# Designing a minibinder against a PadR domain

A tyrosine sits on a helix at the heart of this site, offering a ring to lean against and a hydroxyl for hydrogen bonds. It belongs to the target, a PadR N-terminal domain-containing transcription regulator from Actinomycetes. All structures and outcomes here come from computation, and none has been confirmed by experiment.

Target sequence: MRAAILKLLAERPMHGYEMIQEIAERTQDLWKPSPGSVYPTLQLLVDEGLLVATESEGSKKLFELTDEGRVAVEKIETAPWDEITEGADPGQVNIRAAVGQLFGAVRQAAFAANSEQQQRIIDIVNNARREIYQILGESE

Starting 82-residue binder: MDPRIRRLLEEMREMLRREGIDEEILDEIMTDIAKILGYEGDDEEMAAAALEDVAEYYNLEYLADVWAEMIEKAREVYRALN

This is the structural model for those sequences.
């Protein structure tokens, strides 16, 4: 987490949510950290004098490296998202991305869909699960 | 964990439960909020920024009034811990 935050901020100042989105995008959703993973690390880095936070629009905070933070970044040889994507099976990456998109759609639908629509969505998900098991059984 | 933070987390969970959020998703959200508020830093502004991002991360921006109340309650607790 530290290395990811430092490497991102070496490129430009960012808000916390921008860092989350950048990590997810660069790793093709293999790594999408939550705010509960990111913000405690941001606070530690600020306390260590490697970052500063300034107010931006509303209550959002913009983070940027201090001079000490830029020195710390130079010690990081490989960006964490390069290590993660280099070791990943391309098929596994595509499956994770597809599942992430489906989960986003289902979450939205849970808040907007009526009872009839909810049941249709449940049926879609259950059918998809069943078909996945059929595919895996074909290797036998 | 400070008892005031524990009560705040319970209060936030109940506020979100009343909005009809599924218990599994609610557990995930509250675990994430607990990591943010369970960090013993004194920075109420950092906590507020983090909570705004939680709303965006979990697609809860449509609950703007509830979320604003949750953030204000967090600020009040952090000021009291100061």
């Amino acid at each position: 987490m530290r290395a990811a935050i430092l490497k991102l901020l070496a490129e430009r100042p960012m808000h916390g949510y921008e860092m989350i989105q950048e990590i997810a995008e660069r790793t093709q959703d293999l790594w999408k950290p939550s705010p509960g993973s990111v913000y405690p690390t941001l606070q530690l880095l600020v306390d260590e004098g490697l970052l500063v936070a300034t107010e931006s629009e509303g209550s959002k905070k913009l983070f940027e490296l201090t001079d000490e933070g830029r020195v710390a970044v130079e010690k990081i040889e490989t960006a964490p998202w390069d290590e993660i994507t280099e070791g990943a099976d391309p098929g596994q990456v595509n499956i994770r991305a597809a599942v992430g998109q489906l989960f986003g759609a289902v979450r939205q639908a849970a808040f907007a869909a009526n009872s009839e629509q909810q049941q249709r969505i449940i049926d879609i998900v259950n059918n998809a699960r069943r078909e996945i098991y059929q595919i895996l059984g074909e290797s036998e | 964990m400070d008892p005031r933070i524990r009560r705040l987390l319970e209060e936030m969970r109940e506020m979100l439960r009343r909005e009809g959020i599924d218990e599994e998703i609610l557990d995930e959200i509250m675990t994430d909020i607990a990591k943010i508020l369970g960090y013993e830093g004194d920075d109420e502004e950092m906590a507020a920024a983090a909570l705004e991002d939680v709303a965006e991360y979990y697609n809860l921006e449509y609950l703007a009034d509830v979320w604003a109340e949750m953030i204000e309650k967090a600020r009040e607790v952090y000021r009291a811990l100061n």

That tyrosine is target Tyr39; the binder has a Tyr39 too. Each round alters the current lead, initially the starting design, and is compared with it.

## Binder helix 2 and its surroundings

Is D32E with Y58H predicted to improve on the start? No, it is a step backward. Binder Asp32 hydrogen-bonds to target Ser34 and the Gly36 backbone, whereas the longer glutamate only rests against Ser34. Binder position 58, in helix 3, loses its faint touch on target Ser34 and Arg107. The missing hydrogen bonds are a plausible cause, though neither swap is isolated.

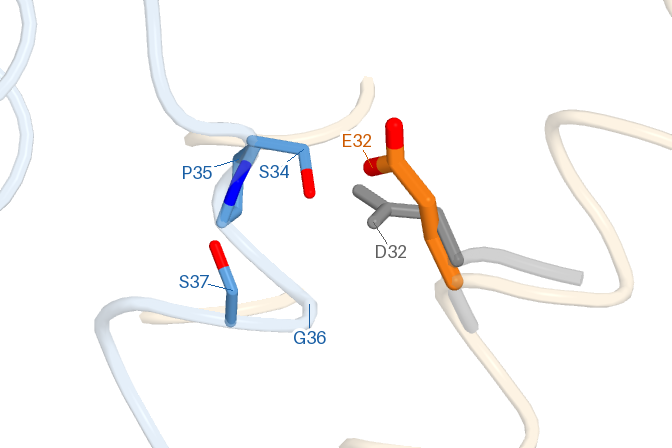
D32E near target Ser34 and Gly36, with the old side chain gray, the new one orange and target residues blue. These views use one predicted model apiece and draw its polar contacts as dashes; only those that persist from model to model count as bonds in the text.

Does D22G with E40N make a weaker or stronger predicted partner? Stronger, and both swaps enter the current lead. Binder loop position 22 stays clear of the target. Glu40 also lacked a lasting contact, but Asn40 meets target Tyr39 and hydrogen-bonds to its backbone. That neutral amide may explain the gain, despite lost packing at target Gln43 and Leu44.

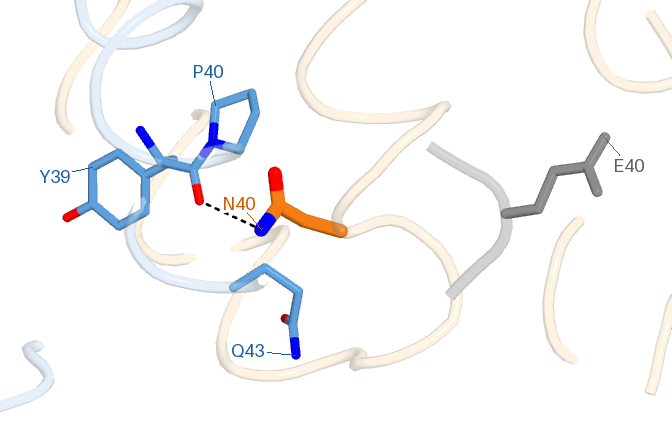
E40N beside target Tyr39, Pro40 and Gln43.

## Helix 3 and the target's strands

Is A50M with E56F worth synthesizing for tighter binding? No, it is predicted to bind far worse. Binder Met50 touches target Tyr39 as alanine did, but binder Asn40 and Met46 lose that residue, suggesting crowding. Binder Phe56 only grazes target Tyr17 and Gln21, where glutamate sat against Tyr17.

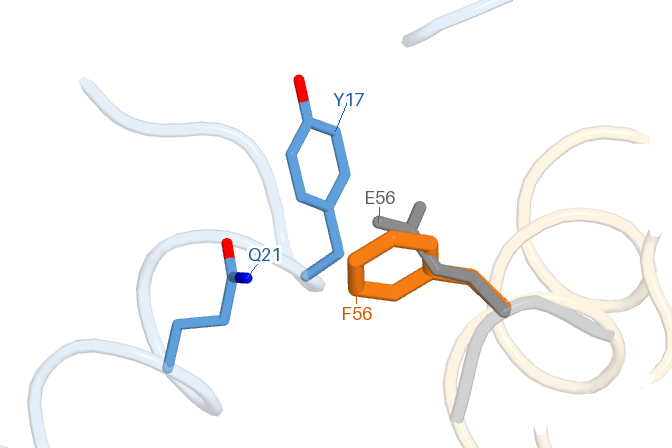
E56F near target Tyr17 and Gln21.

Is E45A expected to improve on the current lead? No, it is roughly equal, so glutamate stays. Binder Glu45 forms a salt bridge with target Lys61 but lies near the negative target Glu55. Alanine gives up both attraction and repulsion, which may cancel.

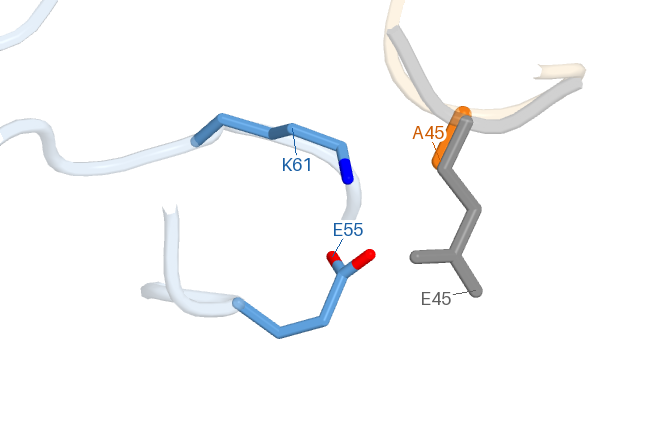
E45A near target Glu55 and Lys61.

Does Y39F with M46I weaken or strengthen modelled binding? It weakens it. Binder Phe39 keeps target Pro40 and adds Leu44. Binder Met46 spans target Tyr39, Lys61 and Phe63, but the shorter, branched isoleucine misses Phe63. Lost reach may be the cost, though binder Tyr57 also leaves target Tyr17.

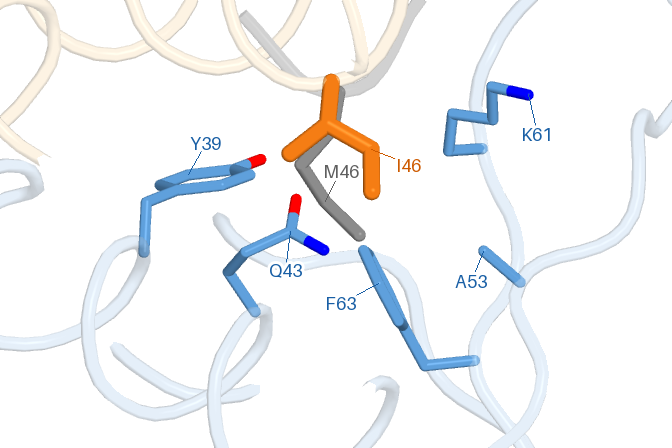
M46I among target Tyr39, Lys61 and Phe63.

Would I25L with A49E be worth making? Likely yes: predicted binding improves, and both swaps carry forward. Binder position 25, in helix 2, makes no lasting contact here. Binder Ala49 only brushed target Tyr39 and Ser59, while glutamate hydrogen-bonds to Tyr39 and the Lys61 backbone and lies against Lys60. A long acid seems well suited to this lysine-bearing strand.

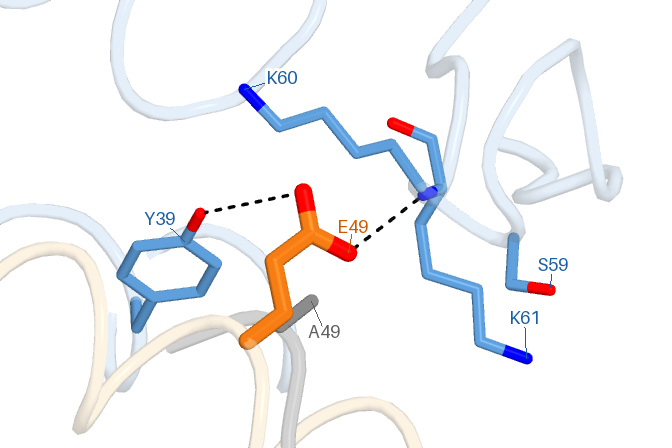
A49E beside target Tyr39, Lys60 and Lys61.

Is E49K with A50S a predicted improvement? No, it is a large step backward. Binder Lys49 loses the glutamate's hydrogen bonds and puts positive charge near target Lys60. Binder Ser50 scarcely meets target Tyr39, which binder Asn40 also releases. Charge repulsion and poorer packing could both contribute.

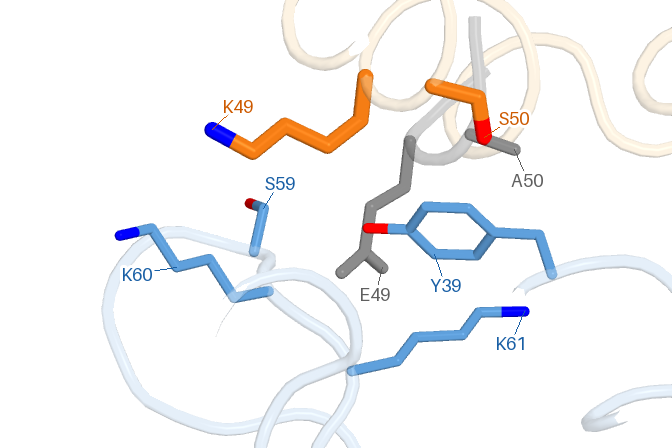
E49K and A50S near target Tyr39, Lys60 and Lys61.

## Around target Pro35 and Tyr39

Is the A50G and Y58K variant a weaker or stronger partner? Much weaker, the prediction says. Without its methyl, binder position 50 only skims target Pro35 and Tyr39, and binder Glu49 loses its hydrogen bond to that tyrosine. Binder Lys58 drops a marginal contact with target Ser34. Glycine also tends to destabilize helices, which may add to the loss.

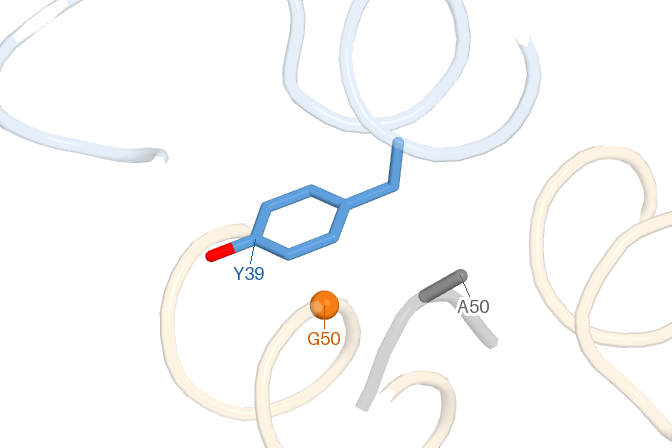
A50G beside target Tyr39.

Does K35R with Y57L merit synthesis? No, its computed binding is far worse. Binder Arg35 rests on target Gly36 just as lysine did. Binder Tyr57 covers target Ile20 and the stretch from Lys32 to Pro35, hydrogen-bonding to the Lys32 backbone. Leucine loses that bond along with Ile20 and Pro33, making it the likelier cause.

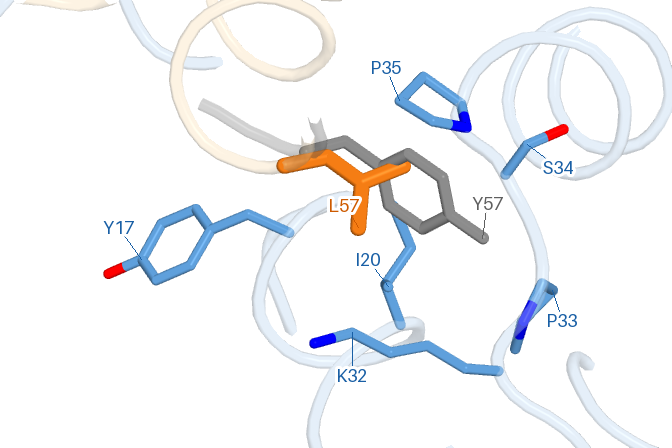
Y57L near target Ile20 and Lys32 through Pro35.

Should Y39W with A50L improve on the current lead? No, the prediction is a large setback. Binder Trp39 trades contact with target Leu44 for hydrogen bonds to Gln43 and the Tyr39 backbone, while binder Leu50 still touches target Tyr39. However, the binder shifts, separating its Ile36 from target Gly36 and its Asn40 from target Tyr39. The added bulk may not fit the original arrangement.

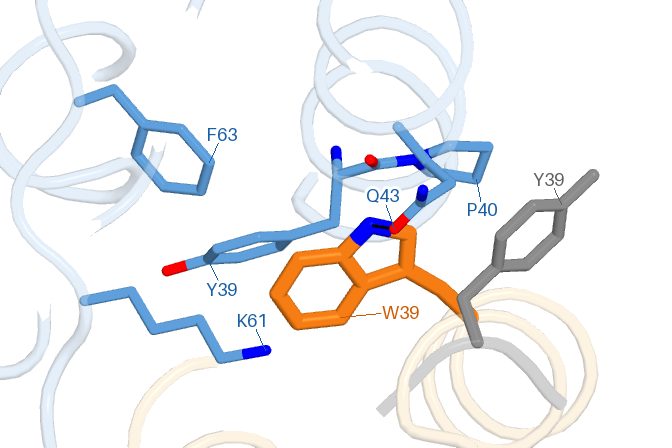
Y39W near target Tyr39, Pro40 and Gln43.

Does D32E with D53E give weaker or stronger predicted binding? Far weaker. Binder Glu32 keeps the hydrogen bonds this time, so their loss cannot be a general explanation for glutamate here. Binder Asp53 nestles among target Tyr17, Pro35 and Tyr39, hydrogen-bonding to the last. Glutamate exchanges that bond for a salt bridge with target Lys60, and binder Asn40 disengages. The longer acid may fit this niche poorly.

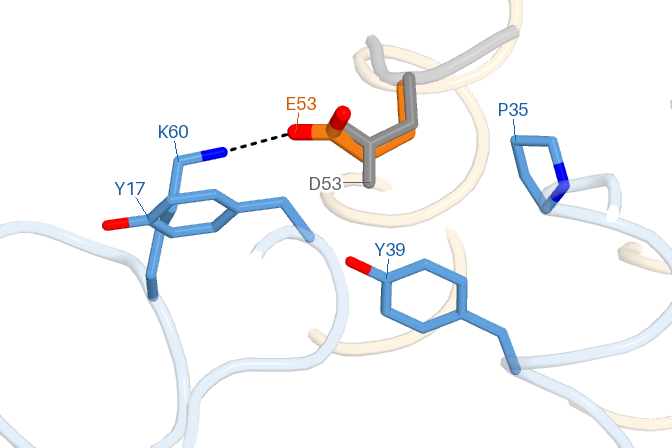
D53E among target Tyr17, Pro35, Tyr39 and Lys60.

Is M46L worth making for tighter binding? Probably not; predicted binding is about unchanged, and methionine stays. Binder Leu46 reaches the same target residues: Tyr39, Lys61 and Phe63. Unlike isoleucine, leucine branches farther from the backbone, which may let it stand in for methionine.

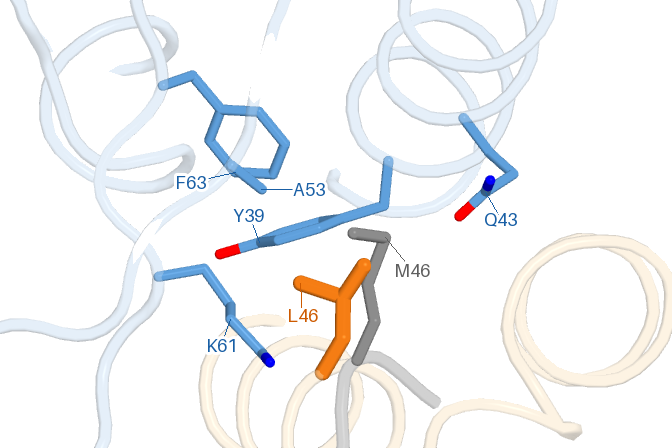
M46L among target Tyr39, Lys61 and Phe63.

Is E45H with D53Q predicted to be an advance? No, it falls far behind. Binder His45 gives up the salt bridge to target Lys61. Binder Gln53 remains in its niche but loses the hydrogen bond to target Tyr39, while binder Glu56 and Tyr57 release target Tyr17 and Ile20, respectively. Since alanine was tolerated at 45, suspicion falls mainly on glutamine.

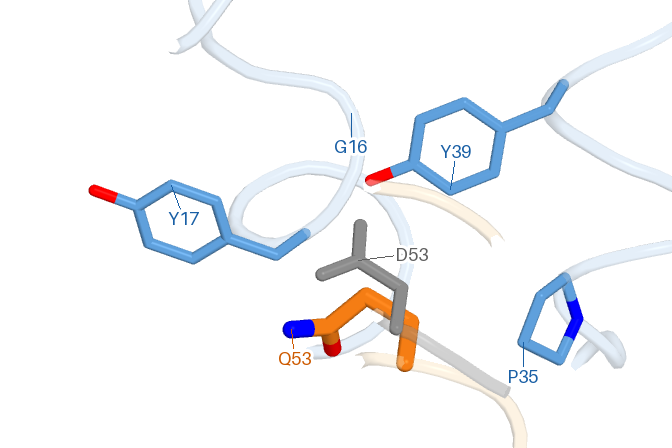
D53Q beside target Tyr17, Pro35 and Tyr39.

## Between target Tyr17 and Lys60

Does E56R make a weaker or stronger partner? Stronger, by prediction, and it joins the current lead. Binder Arg56 lies against target Tyr17 as glutamate did, and brings a like charge near target Lys60. Arginine can interact favorably with aromatic rings, but the contacts alone do not explain this gain.

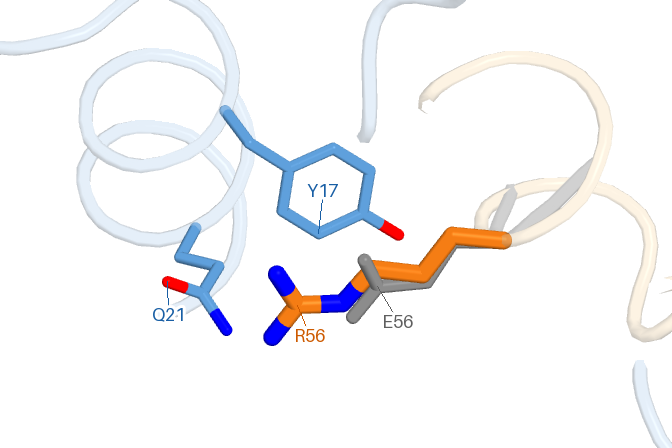
E56R near target Tyr17 and Gln21.

Is E49R with D53N a candidate for synthesis? No, it is expected to bind far worse. Binder Arg49 hydrogen-bonds to the target Ser59 backbone but abandons Tyr39, Lys60 and Lys61. Binder Asn53 preserves the aspartate's contacts, hydrogen bond included, while binder Asn40 loses target Tyr39. The contacts point toward position 49, although both swaps remove negative charge near the target's lysines.

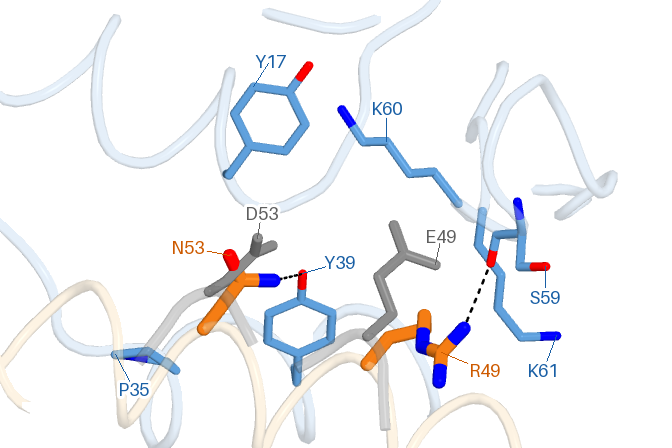
E49R and D53N near target Tyr17, Tyr39, Ser59 and Lys60.

Is D53Y with R56A a computed improvement? No, it is a large decline. Binder Tyr53 extends to target Lys60 but lacks the hydrogen bond to target Tyr39, and binder Ala56 no longer reaches target Tyr17. Binder Asn40 disengages again. A new hydrogen bond from binder Tyr39 to target Asp47 apparently cannot compensate.

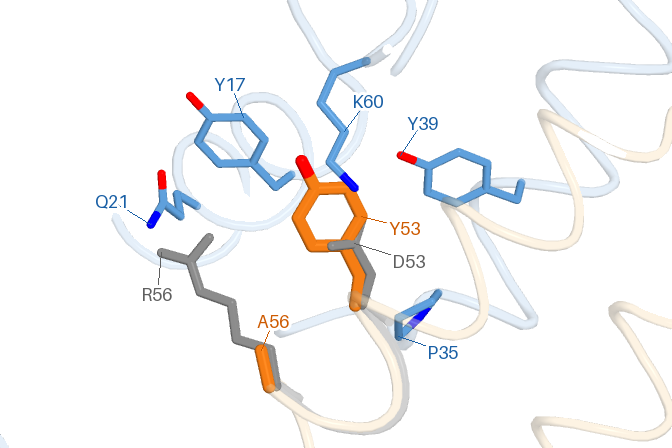
D53Y and R56A near target Tyr17, Tyr39 and Lys60.

Does E49I with Y58E weaken or strengthen predicted binding? It weakens it. Binder Ile49 touches target Tyr39, Lys60 and Lys61, but its side chain cannot hydrogen-bond. Binder Glu58 loses slight contacts with target Ser34 and Arg107, and binder Asn40 again leaves target Tyr39. Filling the space at 49 seems insufficient without polar interactions, though the swaps are not separated.

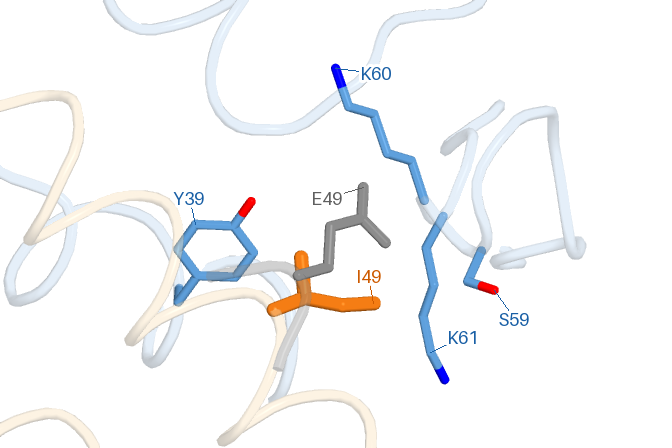
E49I beside target Tyr39, Lys60 and Lys61.

## The assembled interface

The best design carries D22G, I25L, E40N, A49E and E56R. It is predicted to bind far better than the start, and its interface is modelled with confidence.

Final sequence: MDPRIRRLLEEMREMLRREGIGEELLDEIMTDIAKILGYNGDDEEMAAEALEDVARYYNLEYLADVWAEMIEKAREVYRALN

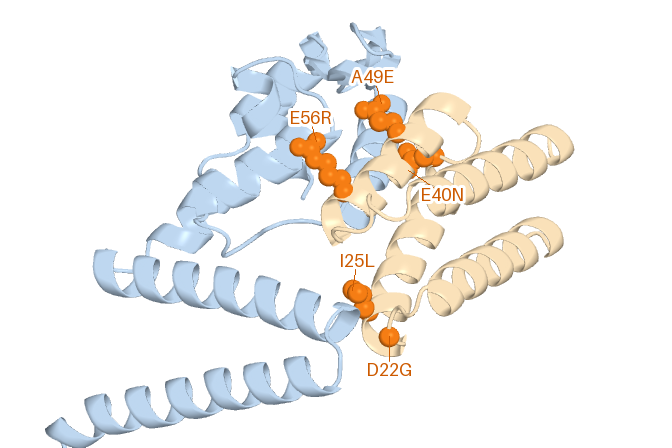
The final complex, with the target pale blue, the binder pale orange and side chains that differ from the start as orange spheres.

## What this target wants

The predictions favor surrounding target Tyr39 with well-fitted binder side chains: an amide at 40 for its backbone, a long acid at 49 and a short acid at 53 for hydrogen bonds, alanine at 50, and methionine or leucine at 46, reaching on to target Phe63.

Around target Lys32 through Gly36, they favor keeping binder Asp32 and the broad, hydrogen-bonding ring of Tyr57. Beside target Tyr17, arginine is preferred at binder position 56, while position 45 tolerates losing its charge. In the final model, binder Ile21, Leu25 and Leu60 also meet target Phe111, and binder Glu28 and Asp43 pair with target Arg107 and Lys61, respectively, though none of these contacts is tested separately.

The predictions discourage positive charge at binder position 49, larger or smaller residues at 50, replacing Asp53 and shrinking Tyr57. These warnings all come from paired swaps, so individual blame remains an inference.